Changing a helical minibinder against a ZapC domain-containing protein, one variant at a time

The target was a cell division protein ZapC domain-containing protein from Succinivibrio, and the binder was a 72-residue minibinder.

Target sequence: MIINPSHNCTWSYNNGKLVINLTTDDGESYQLDTNYRVDDLDVRPENNEPFCVFDANLLTEYQDGISKLISDEGTVLSIGLRAVACMRFARVGCPYSKFFTPVSSRQIVPGKGMFVNIYSKNGNYGHCIVLDEKDADGLVRLMLLSEELEVMENRGFSNGMMIRVAPEYVCRYEEHMLKYA

Starting binder sequence: NERKERTARLTKRALNMMEFVLDKEADPDLKSRLFNHLRSKAADLLEELRGYNDDEVRALRARFRALVRRSQ

Predicted complex (target, then binder):
Amino acid sequence: MIINPSHNCTWSYNNGKLVINLTTDDGESYQLDTNYRVDDLDVRPENNEPFCVFDANLLTEYQDGISKLISDEGTVLSIGLRAVACMRFARVGCPYSKFFTPVSSRQIVPGKGMFVNIYSKNGNYGHCIVLDEKDADGLVRLMLLSEELEVMENRGFSNGMMIRVAPEYVCRYEEHMLKYA
Amino acid sequence: NERKERTARLTKRALNMMEFVLDKEADPDLKSRLFNHLRSKAADLLEELRGYNDDEVRALRARFRALVRRSQ
Repeated sequence: MIINPSHNCTWSYNNGKLVINLTTDDGESYQLDTNYRVDDLDVRPENNEPFCVFDANLLTEYQDGISKLISDEGTVLSIGLRAVACMRFARVGCPYSKFFTPVSSRQIVPGKGMFVNIYSKNGNYGHCIVLDEKDADGLVRLMLLSEELEVMENRGFSNGMMIRVAPEYVCRYEEHMLKYA
Repeated sequence: NERKERTARLTKRALNMMEFVLDKEADPDLKSRLFNHLRSKAADLLEELRGYNDDEVRALRARFRALVRRSQ
């Protein structure tokens, strides 16, 4: 599914959640649930706020990165749109590097839209997409793609949460490279 | 083939973004920088498609030329 940003792509709200209204190339209209509740947002767009050029450019960059690993166009679009919502509107929290360990043999230079791994000190790992390779604090902004990532007892992240770490914690994407404790 | 189809989708996204920049960006410096970046990306993608002459690829090339012409 290919979106033309020149067609009515807008941010809006439905049942207390941020949603995106979009029209495909063949003229079908859809509403995507970002799954962000209003309370999860630091920045709240106006209802029916149209995509700006930065929204559209981020979406393009994220979709291009996601499509290297995922062939289903609906999934590429869905993850890409959630990543734009995350970067633009989600709560920006404290740095979380203390829960993670660098793995120097797996380190990579992060790039926007890249799938990456991060490894927790307790022996878990998460798949993420890079939202921003260097924010104002010099940190990498990631969105968690894994359903959950537990970093300590009763502490973790869920799908769609933003995680901020120093660049040395960002590792190449690998499936099936889990070491269980 | 799957690689050709993926490259065509990437090209179409880049062309859609080129069009959006021309239509929506009011700042001439940002418009120029963004458009030229996307033009370079689309040109590289179209070079990857150089062996194909089906209707889809020909349309992508024609659209690319039209957007470049429109930008001048």

Every structure and every binding outcome I describe was computed, not measured, and any of them could be wrong.

The starting design was our first reference, and the first variant carried four mutations: R to K at position 6, A to T at position 14, E to Q at position 19 and D to E at position 27. In the reference, the binder's R6 only grazed the target's S67, and E19 came near the target's N4 and S6. A14 and D27 had no lasting contact. The predicted change in binding for this set was a plain increase, so the variant became the new reference. The binder settled in a shifted pose, with K6 now against the target's E73. M17 gained contact with the target's P5, while K24 and A26 both reached its V53. R13 gave up its salt bridge with the target's D64. A positive lysine beside a negative glutamate is sensible chemistry, but the four mutations came together, so none can claim the credit.

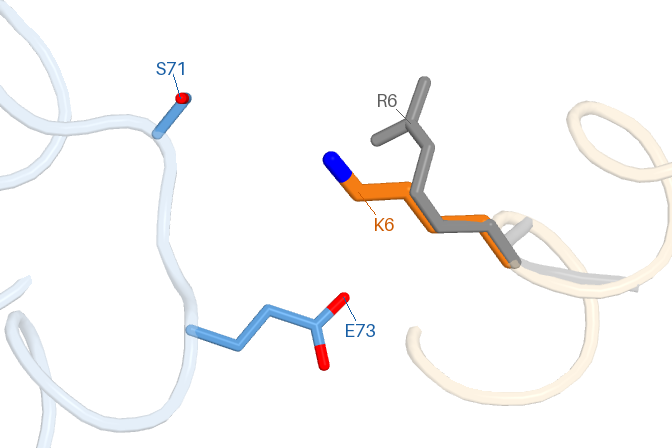
Close-up of R6K, with the old binder laid onto the new pose: old side chain gray, new one orange, and the target's S71 and E73 blue. Each close-up shows one of several predicted models, with close polar atoms joined by dashes; the text goes by what most predictions agree on, which may be fewer bonds.

Next came L to I at position 10, on the first helix, where the leucine lightly touched the target's E73. In this variant the bond with the target was predicted to be weaker than in the reference, which therefore stayed. I10 lost that light touch. Elsewhere, R13 gained a hydrogen bond to the target's S67 but left I2, and L30 left N57. Isoleucine is as greasy as leucine but branches closer to the backbone, so shape may be what mattered.

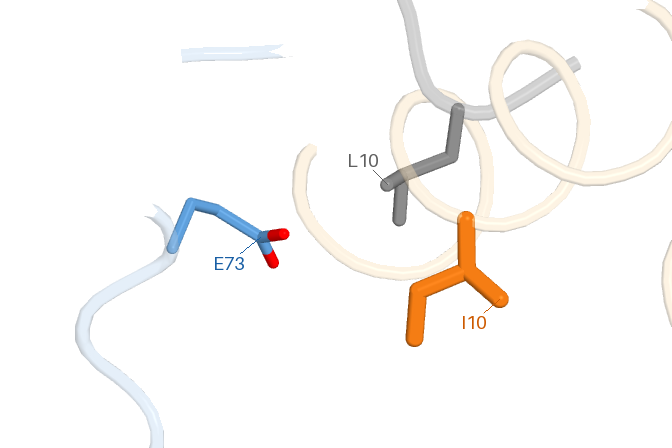
Close-up of L10I, with the target's E73.

Another set of four followed: K to H at position 12, V to L at position 21, A to F at position 26 and L to S at position 34. K12 sat close to the target's D25, A26 rested on its V53, and L34 lay against A56, N57 and T60. V21 had no lasting contact. Recognition of the target was predicted to be far poorer than in the reference, which we kept. The model found no clear placement for this variant, so there were no new contacts to read. Serine is small and polar, and probably a poor filler for the space of a leucine, but the other three mutations may have contributed.

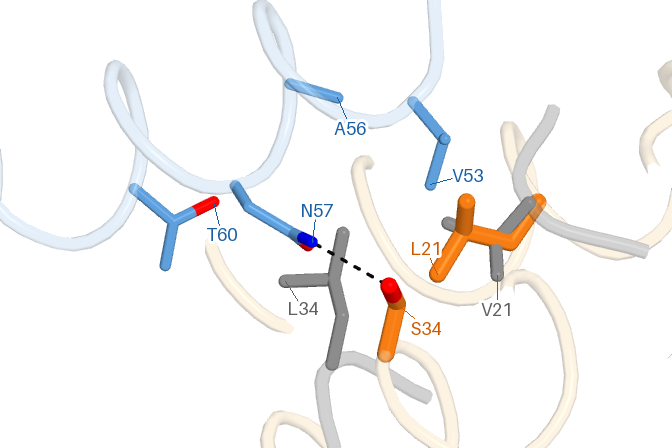
Close-up of L34S and V21L, with the target's V53, A56, N57 and T60.

Then a single mutation, F to Y at position 20. This phenylalanine, on the first helix, was buried among the target's S6, F51, C52, V53 and A56. The mutation seemed, in the prediction, to hurt binding badly, and the reference was unchanged. Again the model could not place the binder clearly. Tyrosine keeps the ring but adds a hydroxyl, and a polar group is likely to be costly in such a largely greasy setting.

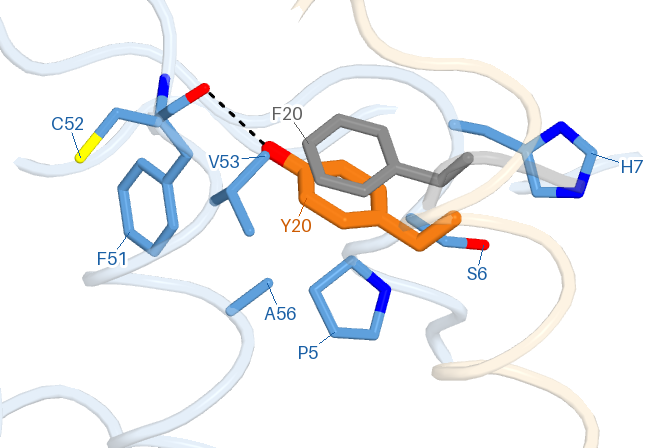
Close-up of F20Y, with the target's P5, S6, H7, F51, C52, V53 and A56.

The next variant combined R to H at position 9, L to E at position 10, V to A at position 21 and L to A at position 34. R9 packed on the target's I2 and formed a salt bridge with its E73. L10 brushed that same E73, L34 covered A56, N57 and T60, and V21 touched nothing steadily. Together these changes were predicted to hurt binding severely, and they were dropped. No trustworthy placement emerged. A glutamate at position 10 would put negative charge near the target's negative E73, a likely handicap, though the set does not tell us which mutation did the damage.

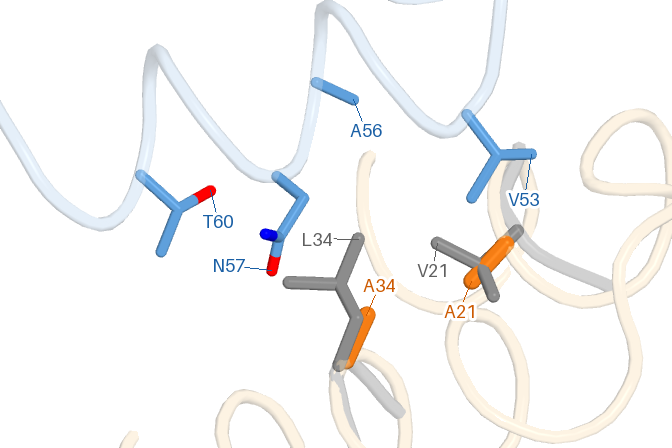
Close-up of L34A and V21A, with the variant laid onto the earlier design's pose and the target's V53, A56, N57 and T60 shown.

We then tried A to I at position 26, in the loop between the first two helices, where the small alanine rested on the target's V53. The predicted change in binding was a large decrease, so the reference stood. I26 still touched V53, but the whole pose shifted: M17 left the target's P5 and K24 left V53. R13 regained a salt bridge with D64, and that evidently did not make up the difference. The likely reason is size, with the bulkier side chain forcing the loop to move.

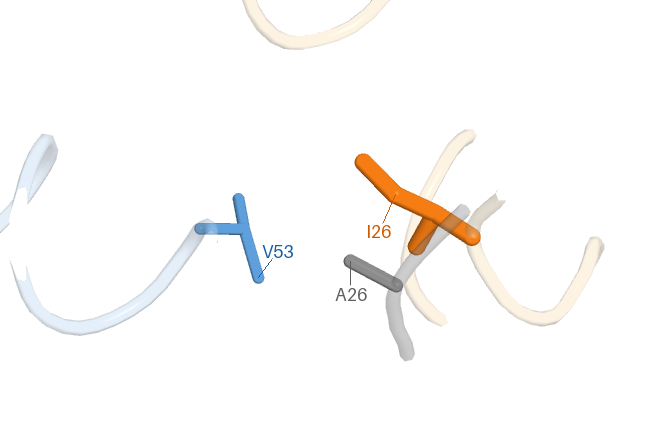
Close-up of A26I, with the target's V53.

At position 37, on the second helix, the mutation was H to N. The histidine hydrogen-bonded to the target's D64. The variant's bond with the target was predicted to be much weaker than the reference's, and the histidine stayed. The model gave no clear pose. Asparagine is polar too, but it is smaller and lacks the histidine ring, so it may not replace that contact.

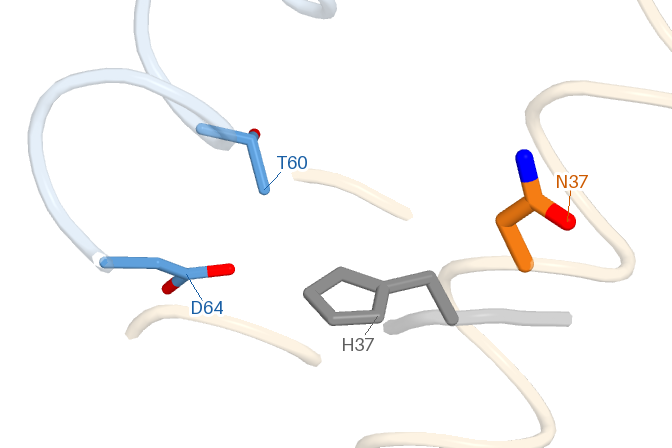
Close-up of H37N, with the target's T60 and D64.

Four mutations again: K to R at position 6, M to E at position 17, F to M at position 20 and H to Q at position 37. In the reference, K6 lay on the target's E73, M17 on P5 and A56, F20 in its greasy surroundings, and H37 against D64. Predicted recognition of the target was far poorer than the reference's, and nothing was carried forward. The pose was unclear here as well. A charged glutamate in place of M17 probably suited P5 and A56 badly, but with three other contact residues changed, the blame must be shared.

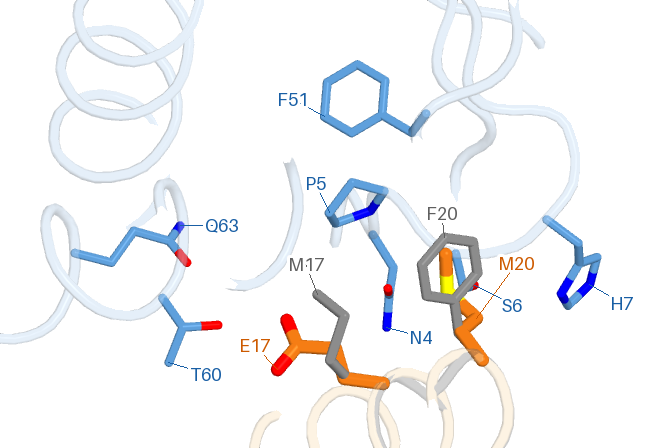
Close-up of F20M and M17E, with the variant laid onto the earlier design's pose and the target's N4, P5, S6, H7, F51, T60 and Q63 shown.

Position 30, on the second helix, went from L to I. The leucine packed on the target's V53, F54 and N57. By the model's estimate, the mutation seemed to hurt binding, plainly but not drastically, and the reference held. I30 only skimmed V53. New hydrogen bonds appeared, including D23 to the target's S6, yet F20 lost its contacts with S6 and V53. Here too the branched shape probably fitted less well than leucine's.

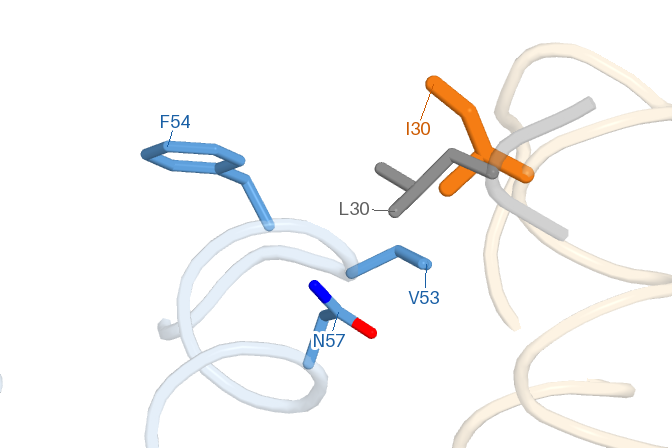
Close-up of L30I, with the target's V53, F54 and N57.

L to Q at position 34 tested on its own a site we had already changed in company. The leucine covered the target's A56, N57 and T60. This mutation was predicted to hurt binding strongly, and it was not kept. Q34 did find a hydrogen bond to the target's N57 and packed on V53, but A56 and T60 were left uncovered, and H37 lost its bond to D64. One new polar contact probably did not repay the lost greasy cover.

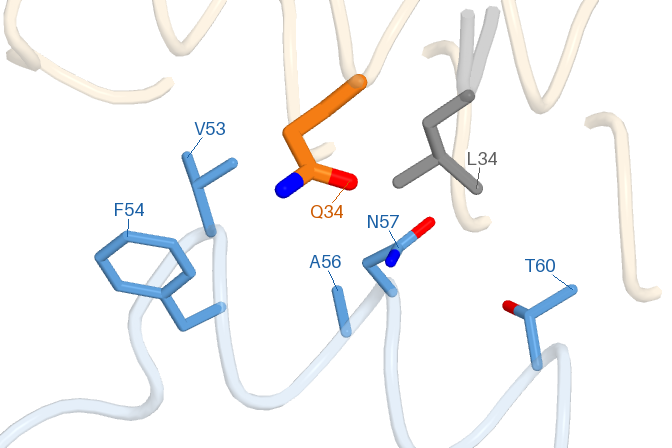
Close-up of L34Q, with the target's V53, F54, A56, N57 and T60.

We returned to position 30 with L to T, again replacing the leucine that touched the target's V53, F54 and N57. The predicted change in binding was a decrease, of plain size, and the leucine remained. T30 kept only F54, the pose shifted, and F20 again lost S6 and V53. R13 recovered its salt bridge with D64, without rescuing the variant. Threonine is smaller and more polar than leucine, so it likely covered this patch less well.

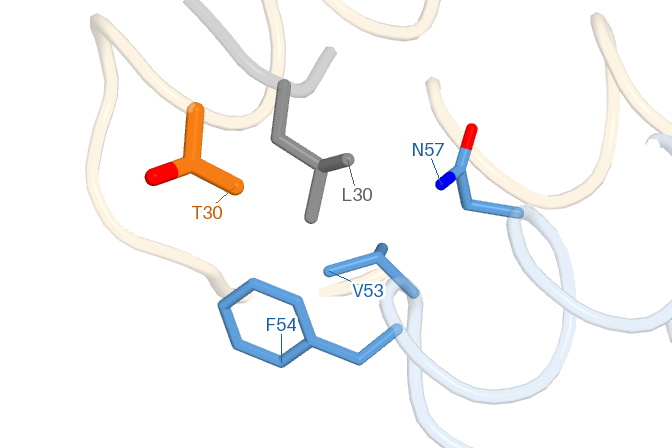
Close-up of L30T, with the target's V53, F54 and N57.

Position 38, also on the second helix, was changed from L to F. The leucine made only slight contact with the target's T60. The predicted bond with the target was much weaker than in the reference, which stayed as it was. The model offered no dependable placement. Phenylalanine is larger, and there may simply have been no room for it.

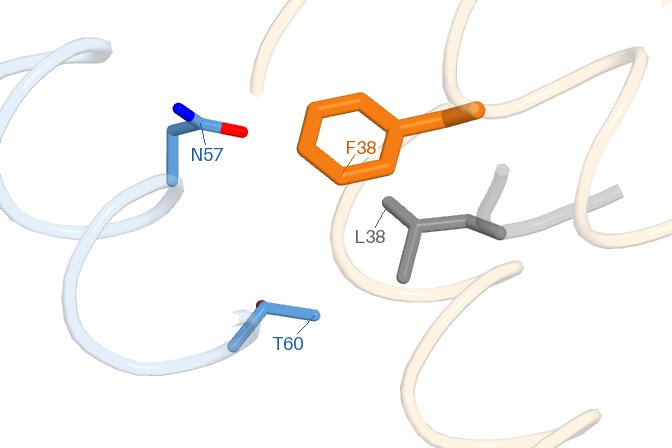
Close-up of L38F, with the target's N57 and T60.

The next set was R to V at position 9, R to Y at position 13, M to F at position 17 and K to Q at position 24. R9 held the target's I2 and E73, R13 packed on I2, M17 on P5 and A56, and K24 on V53. Recognition of the target was predicted to be far poorer than the reference's, so all four were dropped. No clear pose came out. The set removed three positive charges, including the partner of E73, which is a plausible cause but not an isolated one.

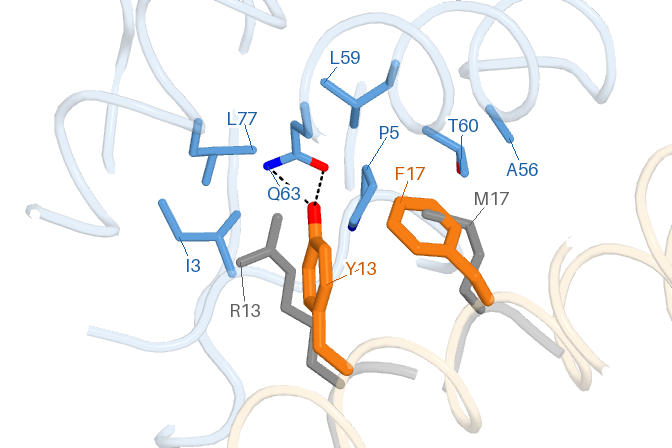
Close-up of R13Y and M17F, with the target's I3, P5, A56, L59, T60, Q63 and L77.

Position 10 came back as L to K, the leucine there still just touching the target's E73. The mutation seemed, on the computed ranking, to be very harmful to binding, and we kept the leucine. K10 moved towards the target's S67, with only a marginal touch, and R13 left I2. On charge alone, a lysine near a glutamate might have looked promising, so the contacts do not really explain the size of this loss.

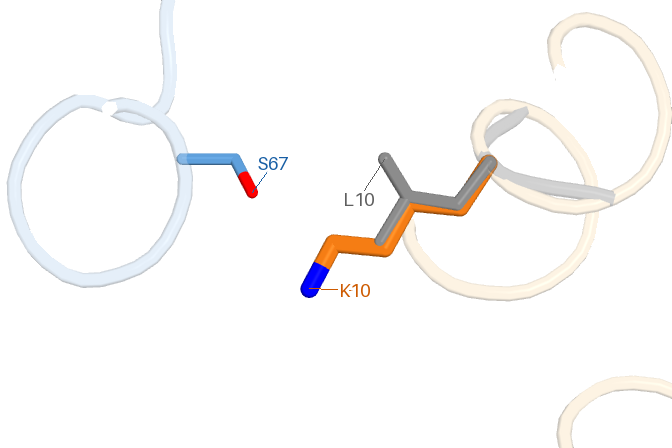
Close-up of L10K, with the old binder laid onto the new pose and the target's S67 shown.

Then we moved away from the interface, with G to D at position 51, in a loop where the glycine had no lasting contact with the target. This mutation was predicted to help binding by a large margin, and the variant became the new reference. D51 touched nothing on the target either. R13 gained a hydrogen bond to the backbone of the target's M1, and N16 one to the backbone of I3, while F20 lost S6. The N16 bond had also appeared in several losing variants, so it cannot be the whole story. Glycine is unusually flexible, and aspartate may have steadied the loop, but the contacts do not show that.

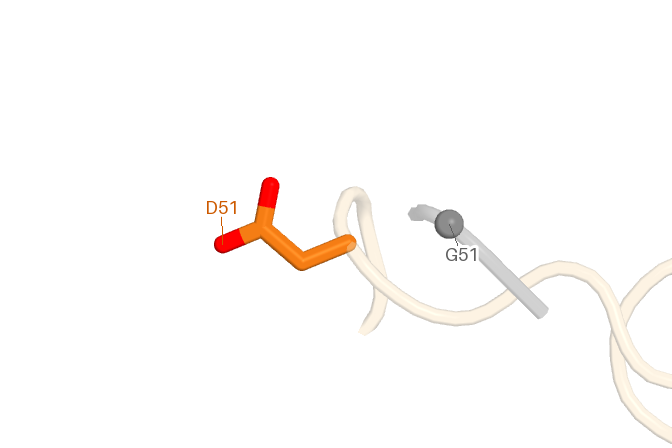
Close-up of G51D, where no target residue is close enough to be drawn.

Against this new reference we tried R to Q at position 9. The arginine packed on the target's I2 and held a salt bridge with E73. The predicted change in binding was a large decrease, and the arginine was retained. Q9 still packed on I2, but the salt bridge was gone, K6 and R13 lost their packing on E73, and N16 lost its bond to I3. Glutamine is polar but uncharged, so it could not replace the ionic partner.

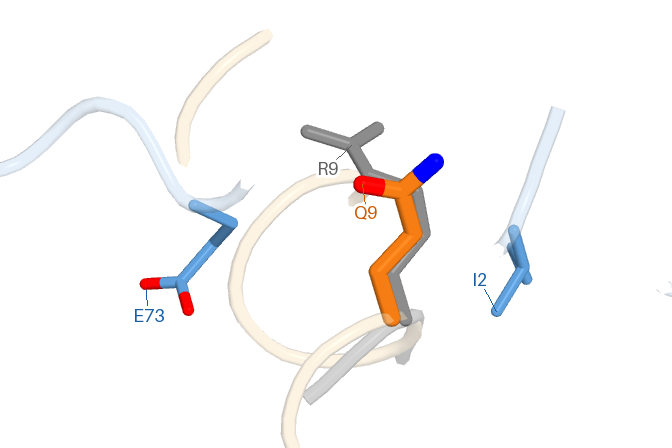
Close-up of R9Q, with the target's I2 and E73.

The same position was then changed from R to L, putting a greasy side chain where the arginine had met I2 and E73. The variant's bond with the target was predicted to be weaker than the reference's, by a plain margin, and the reference stayed. L9 packed on both I2 and E73, and K12 gained packing on D25. Touching E73 was apparently not enough without a positive charge to pair with it.

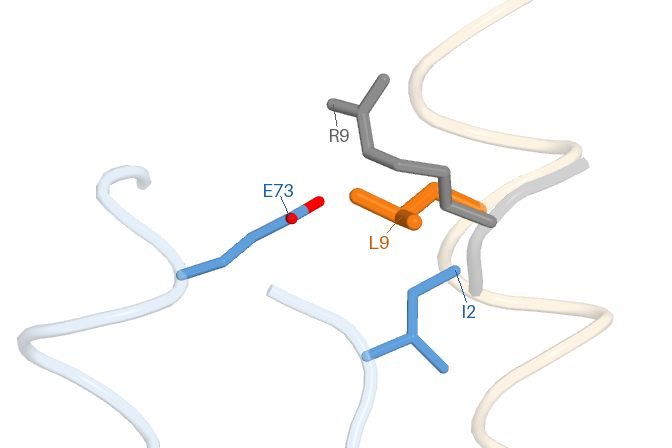
Close-up of R9L, with the target's I2 and E73.

That left the G51D variant as the best design overall, carrying K6, T14, Q19, E27 and D51 relative to the start, and predicted to bind far better than it.

Final binder sequence: NERKEKTARLTKRTLNMMQFVLDKEAEPDLKSRLFNHLRSKAADLLEELRDYNDDEVRALRARFRALVRRSQ

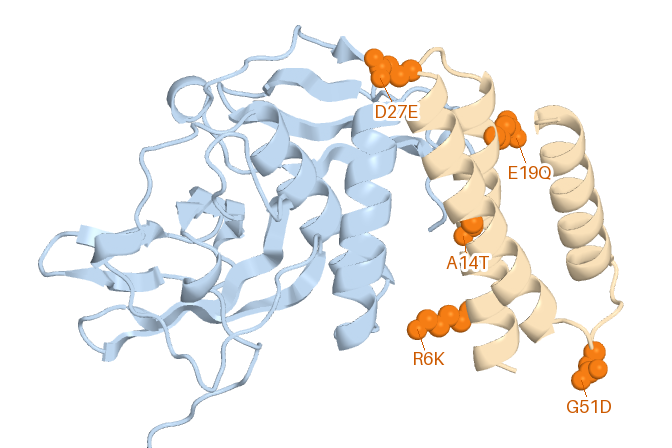
The whole final complex, with the target pale blue, the binder pale orange, and the side chains that differ from the start shown as orange spheres.

So what does this target want from a binder? The predictions favor a greasy centre flanked by charge. At the centre, F20 sat among the target's P5, F51, C52, V53 and A56, and even an added hydroxyl was predicted to be costly. L30 and L34 covered V53 through T60, and they favored leucine: isoleucine and threonine did worse at 30, and glutamine much worse at 34. M17 belongs to the same patch, but it was only ever changed in company, so its own needs remain open.

Around that centre, the target's acidic residues favor positive partners. R9 is the best supported, since both uncharged replacements tried alone were predicted to lose binding. K6 and R13 also met E73, and K12 and K41 paired with D25 and D64, but no mutation isolated their value. H37, bonded to D64, favored staying histidine over asparagine.

The predictions also advise against bulk at 26, where alanine did much better than isoleucine, and at 38, where phenylalanine did badly. At position 10 leucine beat both isoleucine and lysine, for reasons the contacts leave unclear. And G51D is a reminder to look beyond the interface: a residue that touches nothing on the target may still matter to the predicted binding.